# Shaping a minibinder against a bacterial DUF5615 domain-containing protein

The target was a bacterial DUF5615 domain-containing protein.

Target sequence: MRFIADVNIPQLLITRLIDLDHNVLDIKKHNLEISDIEIIKIAKKESRVILTRDKDYIILVQFPRYQVPIIAIRLINQTDTQYITSKVLEFIKNNKESIILNSLTVIRENAATSYQYPL

Starting binder sequence: NNAVSSSAEDREDEIINLIDQIIQVIPRIIFIIDLLIDDLENGGGGSKGSKVTIKTYIDALIILLKWLLALIEELIEKIRSQ

Co-folded model of the target and the binder:
């Protein structure tokens, strides 16, 4: 899959996704002050799934013009990068790509929920 | 399935699909409401530099409610046209 990693995504997760042959655009390496809307525009143009910790994306993608596939990481422990990485990789491994590419996905400790977009 | 002998079955499938879409929309509405409540309890307005405000939440909920209403109206039409 093709991803765009928001500035707060752990480097370990990005490295592991690349090792699994995913394409990852790392915002930290390009523009640390890029806005949420600009990230959405890039994700749409380049057919990328957004990886983010920011709940604002959850609200923005409800608007049709900002609708884009997203994995929103909503874990309570936001400092344990090995834990965060394992949770995201487990979700990606255990779920169909077609579901991820048409969904707002929210990852929490007890569940990962994919909310499918309307057409 | 035999599509020629099952025009009633095709209508039933359309009704079931509409119900499935309604079932998917309602939890998303509740989730957005829960996020709004969390923001109000934490002083509202989201993070600094955020484009998400209380109005943004309300506008998103209106979009989802309009979608839900359209699904319900279509469902009623399918049922009444039997």
């Amino acid at each position: 899959m093709r991803f765009i990693a928001d500035v707060n995504i752990p480097q370990l997760l990005i490295t592991r996704l690349i090792d699994l042959d995913h394409n990852v655009l790392d915002i930290k390496k390009h523009n640390l002050e890029i806005s949420d809307i600009e990230i959405i525009k890039i994700a749409k143009k380049e057919s990328r799934v957004i990886l983010t910790r920011d709940k604002d994306y959850i609200i923005l993608v409800q608007f049709p013009r900002y609708q884009v596939p997203i994995i929103a990481i909503r874990l309570i422990n936001q400092t344990d990068t090995q834990y965060i990485t394992s949770k995201v990789l487990e979700f990606i491994k255990n779920n169909k790509e077609s579901i991820i590419l048409n969904s707002l996905t929210v990852i929490r400790e007890n569940a990962a929920t994919s909310y499918q977009y309307p057409l | 399935n035999n599509a020629v002998s099952s025009s009633a079955e095709d209508r039933e499938d359309e009704i079931i699909n509409l119900i499935d879409q309604i079932i998917q929309v309602i939890p998303r509405i509740i989730f957005i409401i829960d996020l709004l409540i969390d923001d109000l309890e934490n002083g509202g307005g989201g993070s600094k530099g955020s484009k998400v405000t209380i109005k943004t939440y309300i506008d998103a909920l209106i979009i989802l409610l309009k979608w839900l209403l359209a699904l319900i109206e279509e469902l009623i039409e399918k049922i009444r046209s039997q």

All structures and all shifts in binding described here were computed predictions, and none was checked by experiment.

## Helix 2 and the target's Phe63 loop

The first variant combined Ala60→Trp, Ile63→Tyr and Leu64→Asn in the binder's second helix. Ala60 had rested against the target's Gln62 and Phe63, Ile63 against its Phe63 and Pro64, and Leu64 had just grazed its Gln62. The variant ranked far worse than the starting design, which remained the parent. No reliable bound arrangement emerged, so crowding by the two large rings was only a guess, and no single swap could be blamed.

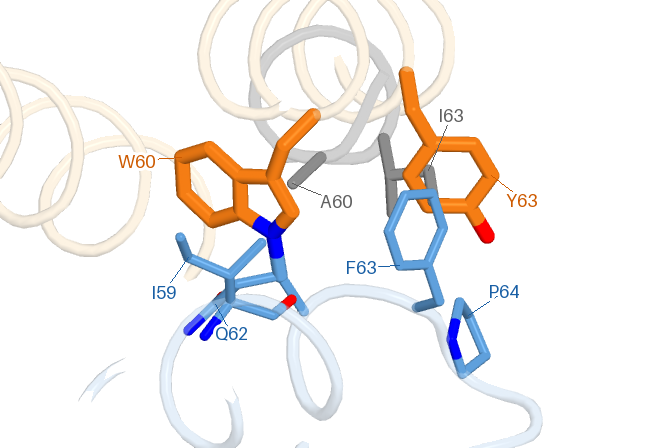
Ala60→Trp and Ile63→Tyr beside target Ile59, Gln62, Phe63 and Pro64, with old side chains in gray, new ones in orange and target residues in blue. In every panel, a dashed line is a polar contact in that particular model; a bond that most other predictions lack is treated as absent in the text.

Asp59→Glu lengthened an acidic side chain on helix 2 that leaned on the target's Phe63. Predicted affinity was essentially unchanged, and the parent stayed. Glutamate met the same ring, suggesting that the extra reach added little.

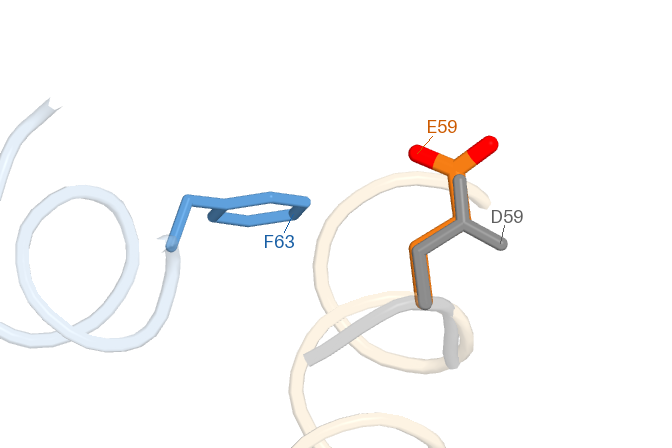
Asp59→Glu next to target Phe63.

## Helix 1 across the target's strands and helix

Pro27→Asp replaced a proline in the binder's first helix that only brushed the target's Tyr115. This variant ranked better and became the parent. Aspartate made equally faint contact, and binder Val52 slipped off target Leu60, so the contacts did not explain the gain. Proline lacks the amide hydrogen needed for helical hydrogen bonding, and removing it may have steadied the helix.

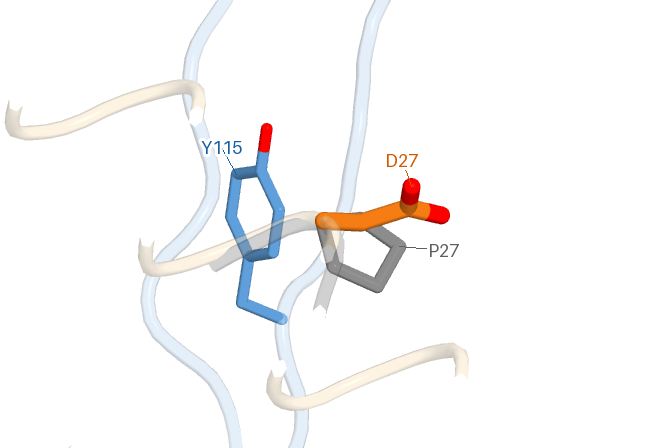
Pro27→Asp near target Tyr115.

One turn along, Phe31→Met exchanged a ring lying on the target's Ile58 and Val106 for a flexible, nonpolar chain. Predicted affinity rose, and the swap was kept. Methionine held both partners and also reached target Tyr115, while binder Leu35 gained target Lys55 and binder Val52 recovered target Leu60. A pliable side chain probably fitted better between the target's helix and strands.

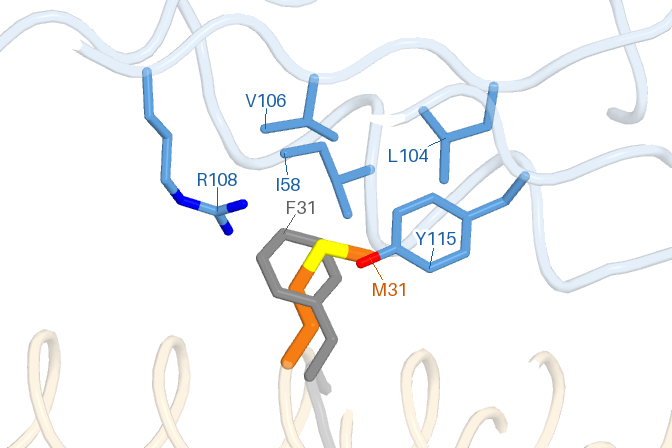
Phe31→Met among target Ile58, Leu104, Val106, Arg108 and Tyr115.

Leu35→Asn and Asp39→Glu came together farther down helix 1. Leu35 had covered the target's Lys55, Ile58 and Ile59, and Asp39 had formed a salt bridge with that lysine. The pair underperformed badly in silico and was dropped. Glu39 preserved the bridge, but Asn35 hardly reached the leucine's partners. Lost hydrophobic cover was the likelier cause, although neither swap was tried alone.

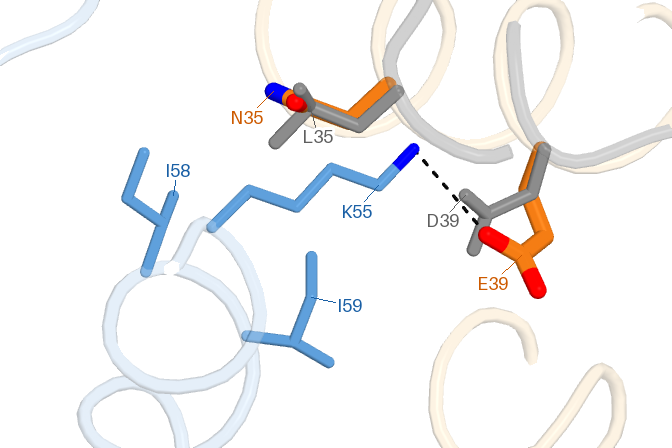
Leu35→Asn and Asp39→Glu opposite target Lys55, Ile58 and Ile59.

Gln24→Asn shortened a helix 1 amide that skimmed the target's Tyr115 and Gln116. It ranked about level with the parent and was not kept. Asparagine retained only a glancing contact with Tyr115. Elsewhere, the backbone of binder Lys51 gained a hydrogen bond to target Asp56 and binder Ile32 left target Gln62, changes that may have offset each other.

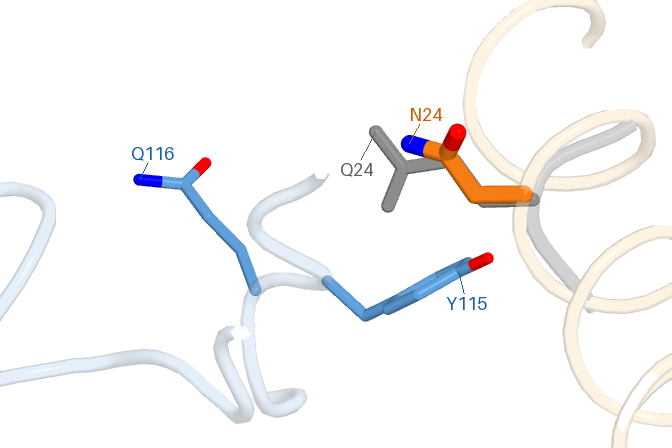
Gln24→Asn near target Tyr115 and Gln116.

The next variant paired Leu35→Phe with Trp67→Gln. Leu35 still lay over the target's Lys55, Ile58 and Ile59, while Trp67, on helix 2, touched its Pro118. The variant outperformed the parent in silico, and both swaps were carried forward.

Phe35 sat against target Lys55 and Ile58, and Gln67 had no lasting partner. Binder Gln24 settled onto target Tyr115, binder Asp27 hydrogen-bonded to that tyrosine, and the binder's Lys51 backbone bonded to target Asp56. In exchange, binder Arg28, Met31 and Val52 lost their respective contacts with the target's Gln116 backbone, Tyr115 and Leu60. The credit could not be divided, but position 35 evidently accepted a larger hydrophobe, and the tryptophan appeared dispensable.

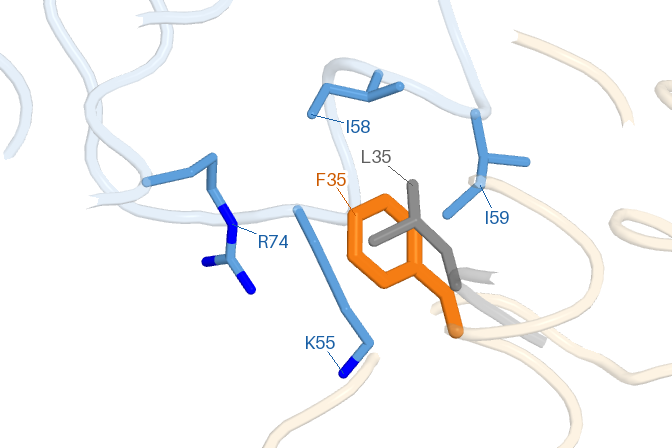
Leu35→Phe with target Lys55, Ile58, Ile59 and Arg74.

## Both flanks of the target's helix

Ala60→Tyr put a large ring where the binder's helix 2 had only a methyl group against the target's Gln62 and Phe63. Predicted affinity fell sharply, and the parent stood. The variant could not be placed on the target with confidence. Most likely the helix approached too closely here to admit a ring, which would also fit the earlier variant containing Trp60.

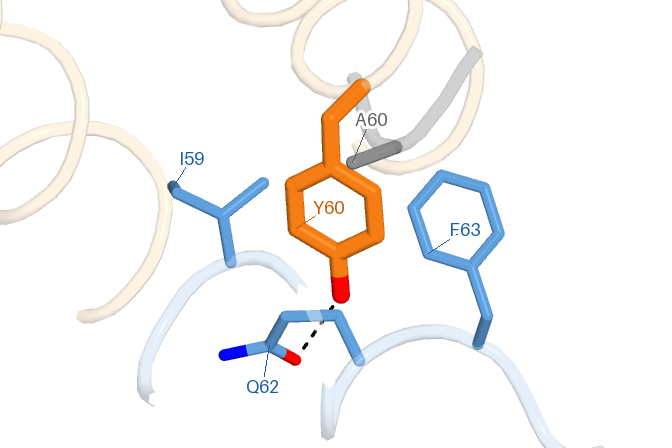
Ala60→Tyr beside target Ile59, Gln62 and Phe63.

Met31→Glu, Thr56→Ile and Ser81→Gln were made at once. Met31 had nestled against the target's Ile58 and Val106; on helix 2, Thr56 had touched its Phe63 and Ser81 had no regular partner. The variant ranked far worse and was discarded. Glu31 formed a salt bridge with target Arg108 but gave up the nonpolar contacts, whereas Ile56 still met Phe63 and Gln81 stayed free. The swaps were not separated here, but the pattern suggested that an ion pair was poor compensation for placing a charge on a greasy patch.

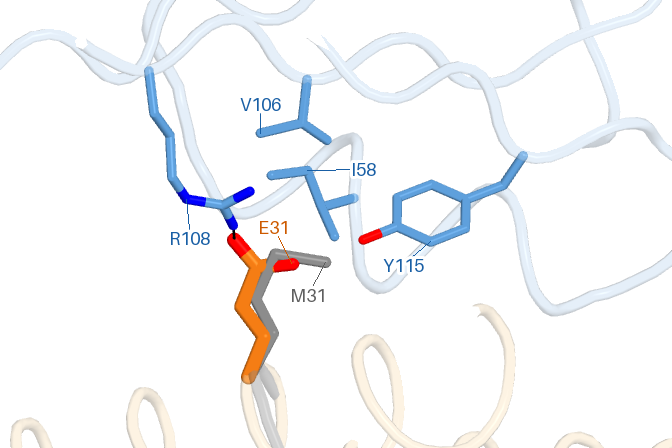
Met31→Glu among target Ile58, Val106, Arg108 and Tyr115.

Asp59→Leu removed a binder charge lying against the target's Phe63. The ranking hardly moved, so aspartate stayed. Leucine touched the ring just as both acids had, implying that this position was fairly indifferent to side-chain chemistry.

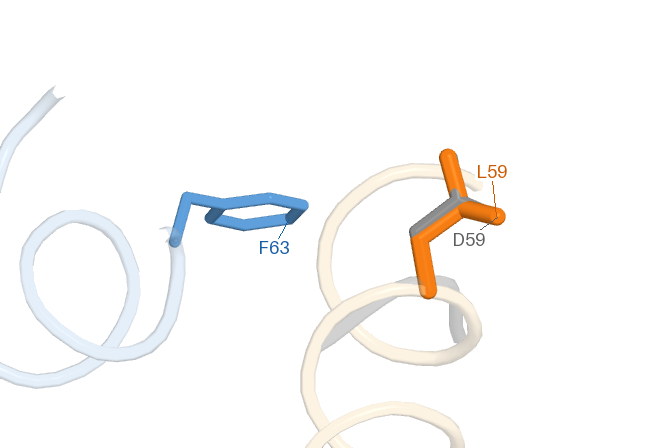
Asp59→Leu next to target Phe63.

Another variant carried Val4→Pro, Arg28→Leu and Val52→Ile. Val4, near the binder's N terminus, had made no consistent target contact. Arg28, on helix 1, had hydrogen-bonded to the target's Gln62 and lain along its Tyr115, and Val52, in the binder's loop, had touched target Asp56 and Ile59. The combination was predicted to boost binding and became the parent.

Leu28 gave up the hydrogen bond, kept Tyr115 and reached target Leu104, while Ile52 added target Leu60 and Pro4 remained unengaged. Binder Met31 also regained Tyr115, and binder Tyr57 formed a hydrogen bond to target Lys55. Broader nonpolar contact at both sites was a plausible explanation, though no swap's share was isolated.

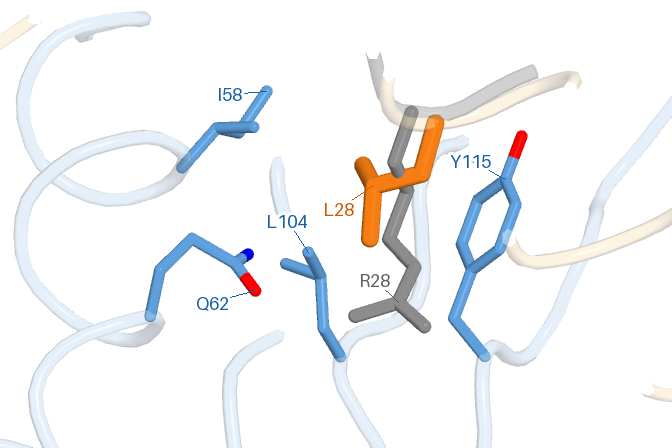
Arg28→Leu with target Ile58, Gln62, Leu104 and Tyr115.

## The rim of helix 1 and the Tyr115 strand

Ile30→Lys placed a charge at a helix 1 position with no persistent target contact. Predicted affinity held steady, and the parent was retained. Lysine found no partner either, which probably explained the indifference.

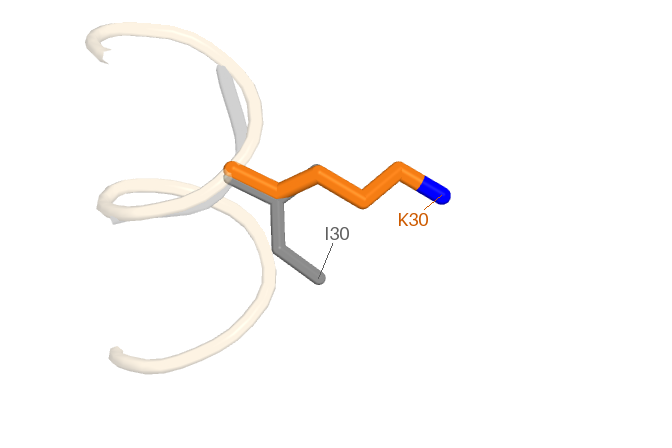
Ile30→Lys, with no target residue near enough to be drawn.

Gln24→Asn returned alongside Ile63→Asn. By now binder Gln24 hydrogen-bonded to the backbone of target Ser114 and rested on Tyr115, while binder Ile63 touched target Phe63. The variant ranked about the same and was set aside. Asn24 kept Tyr115 without the hydrogen bond, Asn63 traded the ring for a bond to the backbone of target Gln62, and binder Asp27 gained a salt bridge to target Arg108. The gains and losses may have balanced.

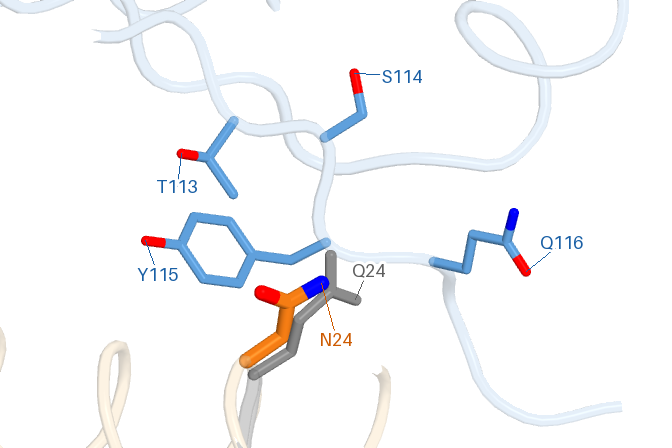
Gln24→Asn beside target Thr113, Ser114, Tyr115 and Gln116.

Gln24→Asn was then paired with Leu69→Ile. The glutamine had the same hold on the target's Ser114 and Tyr115, and Leu69, on helix 2, had no stable contact. The pair performed on a par with the parent in silico and was not adopted. Asn24 kept only Tyr115, and Ile69 stayed out of the interface. With no new salt bridge to compensate, the lost hydrogen bond seemed to be worth little.

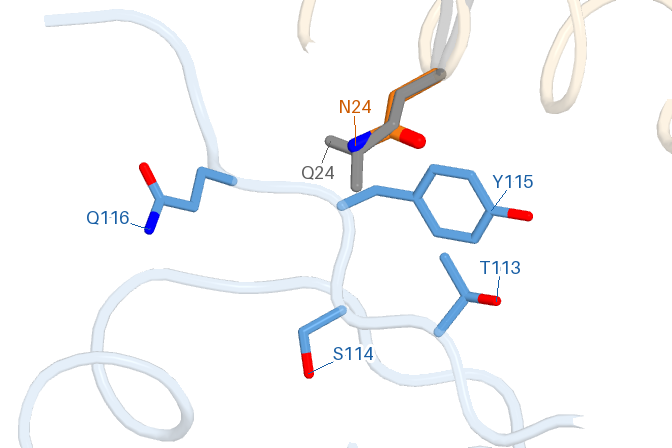
Gln24→Asn along the target strand from Thr113 to Gln116.

On its own, Gln24→Asn shortened that same side chain at target Ser114 and Tyr115. Predicted affinity was about the same, and glutamine remained. Asparagine lay on Tyr115, and the bridge from binder Asp27 to target Arg108 reappeared. Either amide apparently served, with or without that bridge.

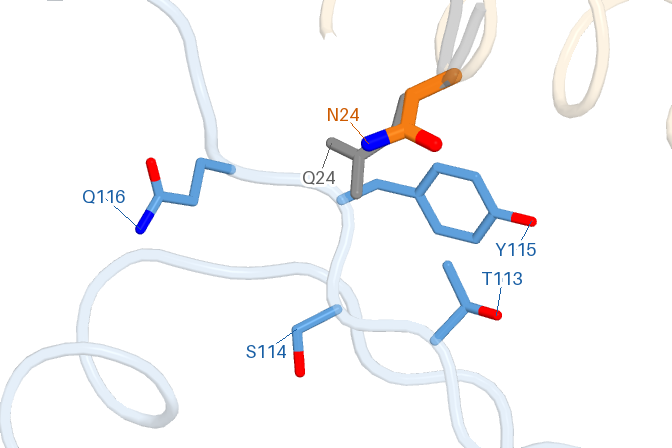
Gln24→Asn facing target Ser114 and Tyr115, flanked by Thr113 and Gln116.

## The surface around target Ile58, Ile59 and Phe63

Ile32→Thr introduced a smaller, more polar residue where helix 1 pressed against the target's Ile58, Ile59 and Gln62. Predicted affinity was lower, and isoleucine was retained. Threonine kept Ile59 and hydrogen-bonded to Gln62 but lost Ile58. Its neighbours shifted too: binder Leu28 moved from target Leu104 to Leu119, binder Phe35 picked up target Ile59, and binder Gln24 lost its bond to target Ser114. The new hydrogen bond probably could not repay the lost hydrophobic bulk.

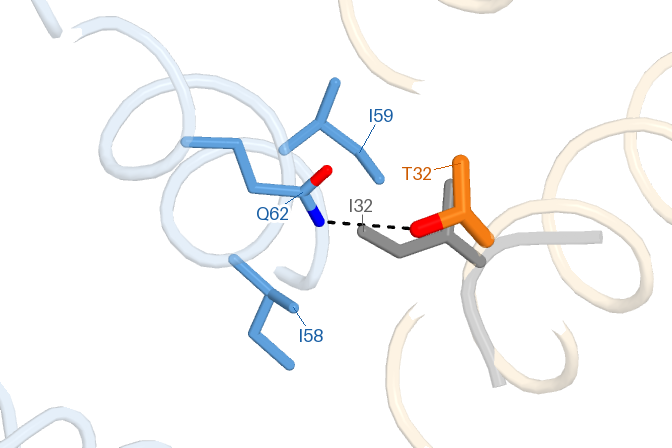
Ile32→Thr against target Ile58, Ile59 and Gln62.

Leu28→Ser, Phe35→Glu and Asp59→Trp followed as a set. Leu28 had contacted the target's Leu104 and Tyr115, Phe35 its Lys55 and Ile58, and Asp59 its Phe63. The set was predicted to diminish binding greatly and was rejected.

Ser28 kept only Tyr115, and Trp59 stayed on Phe63. Glu35 lost Ile58 but lay along Lys55, forming a salt bridge and a backbone hydrogen bond with it. Binder Asp38 also paired with that lysine, while binder Gln24 and Tyr57 lost their hydrogen bonds. No single swap could be held responsible, but added ion pairs again seemed unable to replace nonpolar contact.

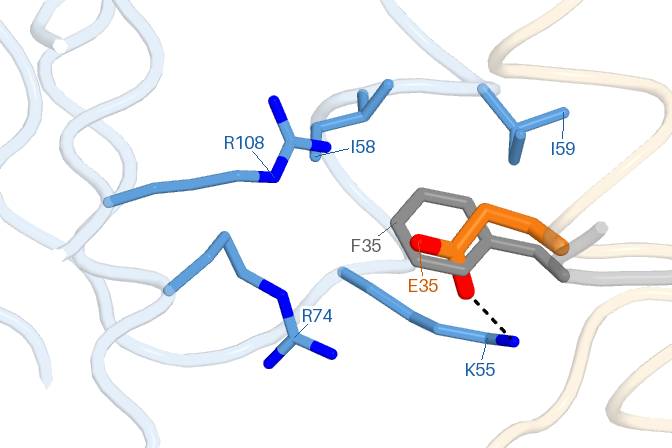
Phe35→Glu with target Lys55, Ile58, Ile59, Arg74 and Arg108.

Thr56→Ile and Leu75→Ala both lay in helix 2, where Thr56 touched the target's Phe63 and Leu75 had no settled partner. The variant ranked alongside the parent and did not replace it. Ile56 met the same ring, and Ala75 remained apart from the target. This tolerance of Ile56 strengthened the suspicion that Met31→Glu had driven the loss in the earlier variant containing both.

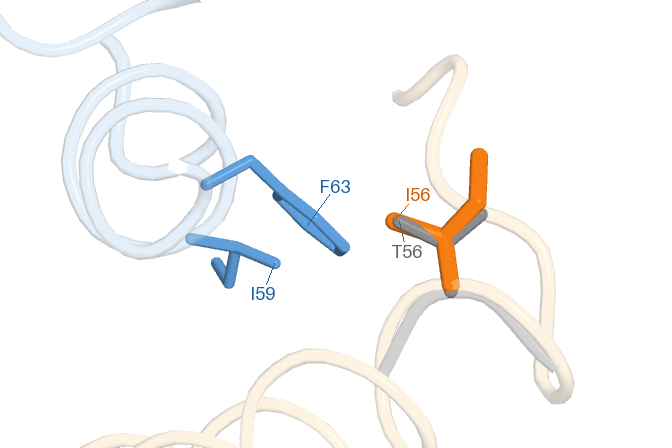
Thr56→Ile near target Ile59 and Phe63.

## The interface as a whole

The best design was the parent established by Val4→Pro, Arg28→Leu and Val52→Ile, which also inherited Pro27→Asp, Phe31→Met, Leu35→Phe and Trp67→Gln. It ranked far better than the starting design, and its interface was modelled with confidence.

Final binder sequence: NNAPSSSAEDREDEIINLIDQIIQVIDLIIMIIDFLIDDLENGGGGSKGSKITIKTYIDALIILLKQLLALIEELIEKIRSQ

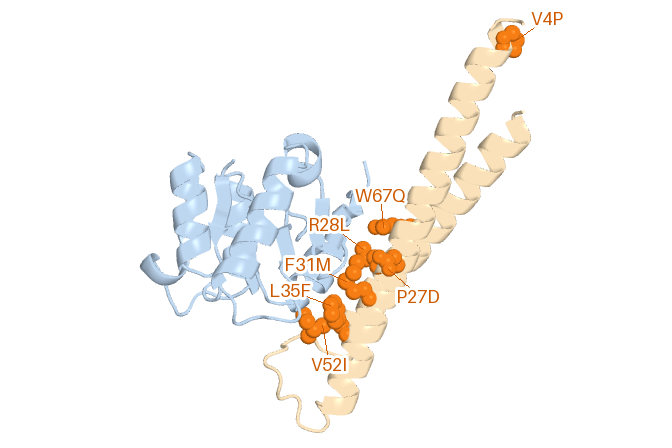
The whole final complex, with the target in pale blue, the binder in pale orange and side chains that differ from the start as orange spheres.

Above all, the predictions favored a hydrophobic stripe on binder helix 1, with leucine at 28, methionine at 31, isoleucine at 32 and a large nonpolar residue such as phenylalanine at 35. Together these covered the target's Ile58, Ile59, Leu104, Val106 and Tyr115, and binder Ile52 extended the cover to target Leu60. Polar contacts bordered the stripe: binder Asp27, preferred over proline, bonded to target Tyr115, while binder Asp39, Ser50, Tyr57 and the Lys51 backbone engaged the target's Lys55 and Asp56 region.

On helix 2, the predictions favored keeping a small alanine at 60 against target Gln62 and Phe63. Binder positions 24, 30, 56, 59 and 63 tolerated at least some substitution, and tryptophan at 67 was not required. The predictions argued against a bulky ring at 60 and against small polar or acidic residues at 28, 31, 32 and 35, even when these brought new hydrogen bonds or salt bridges, though within the stripe only position 32 showed this through a lone swap.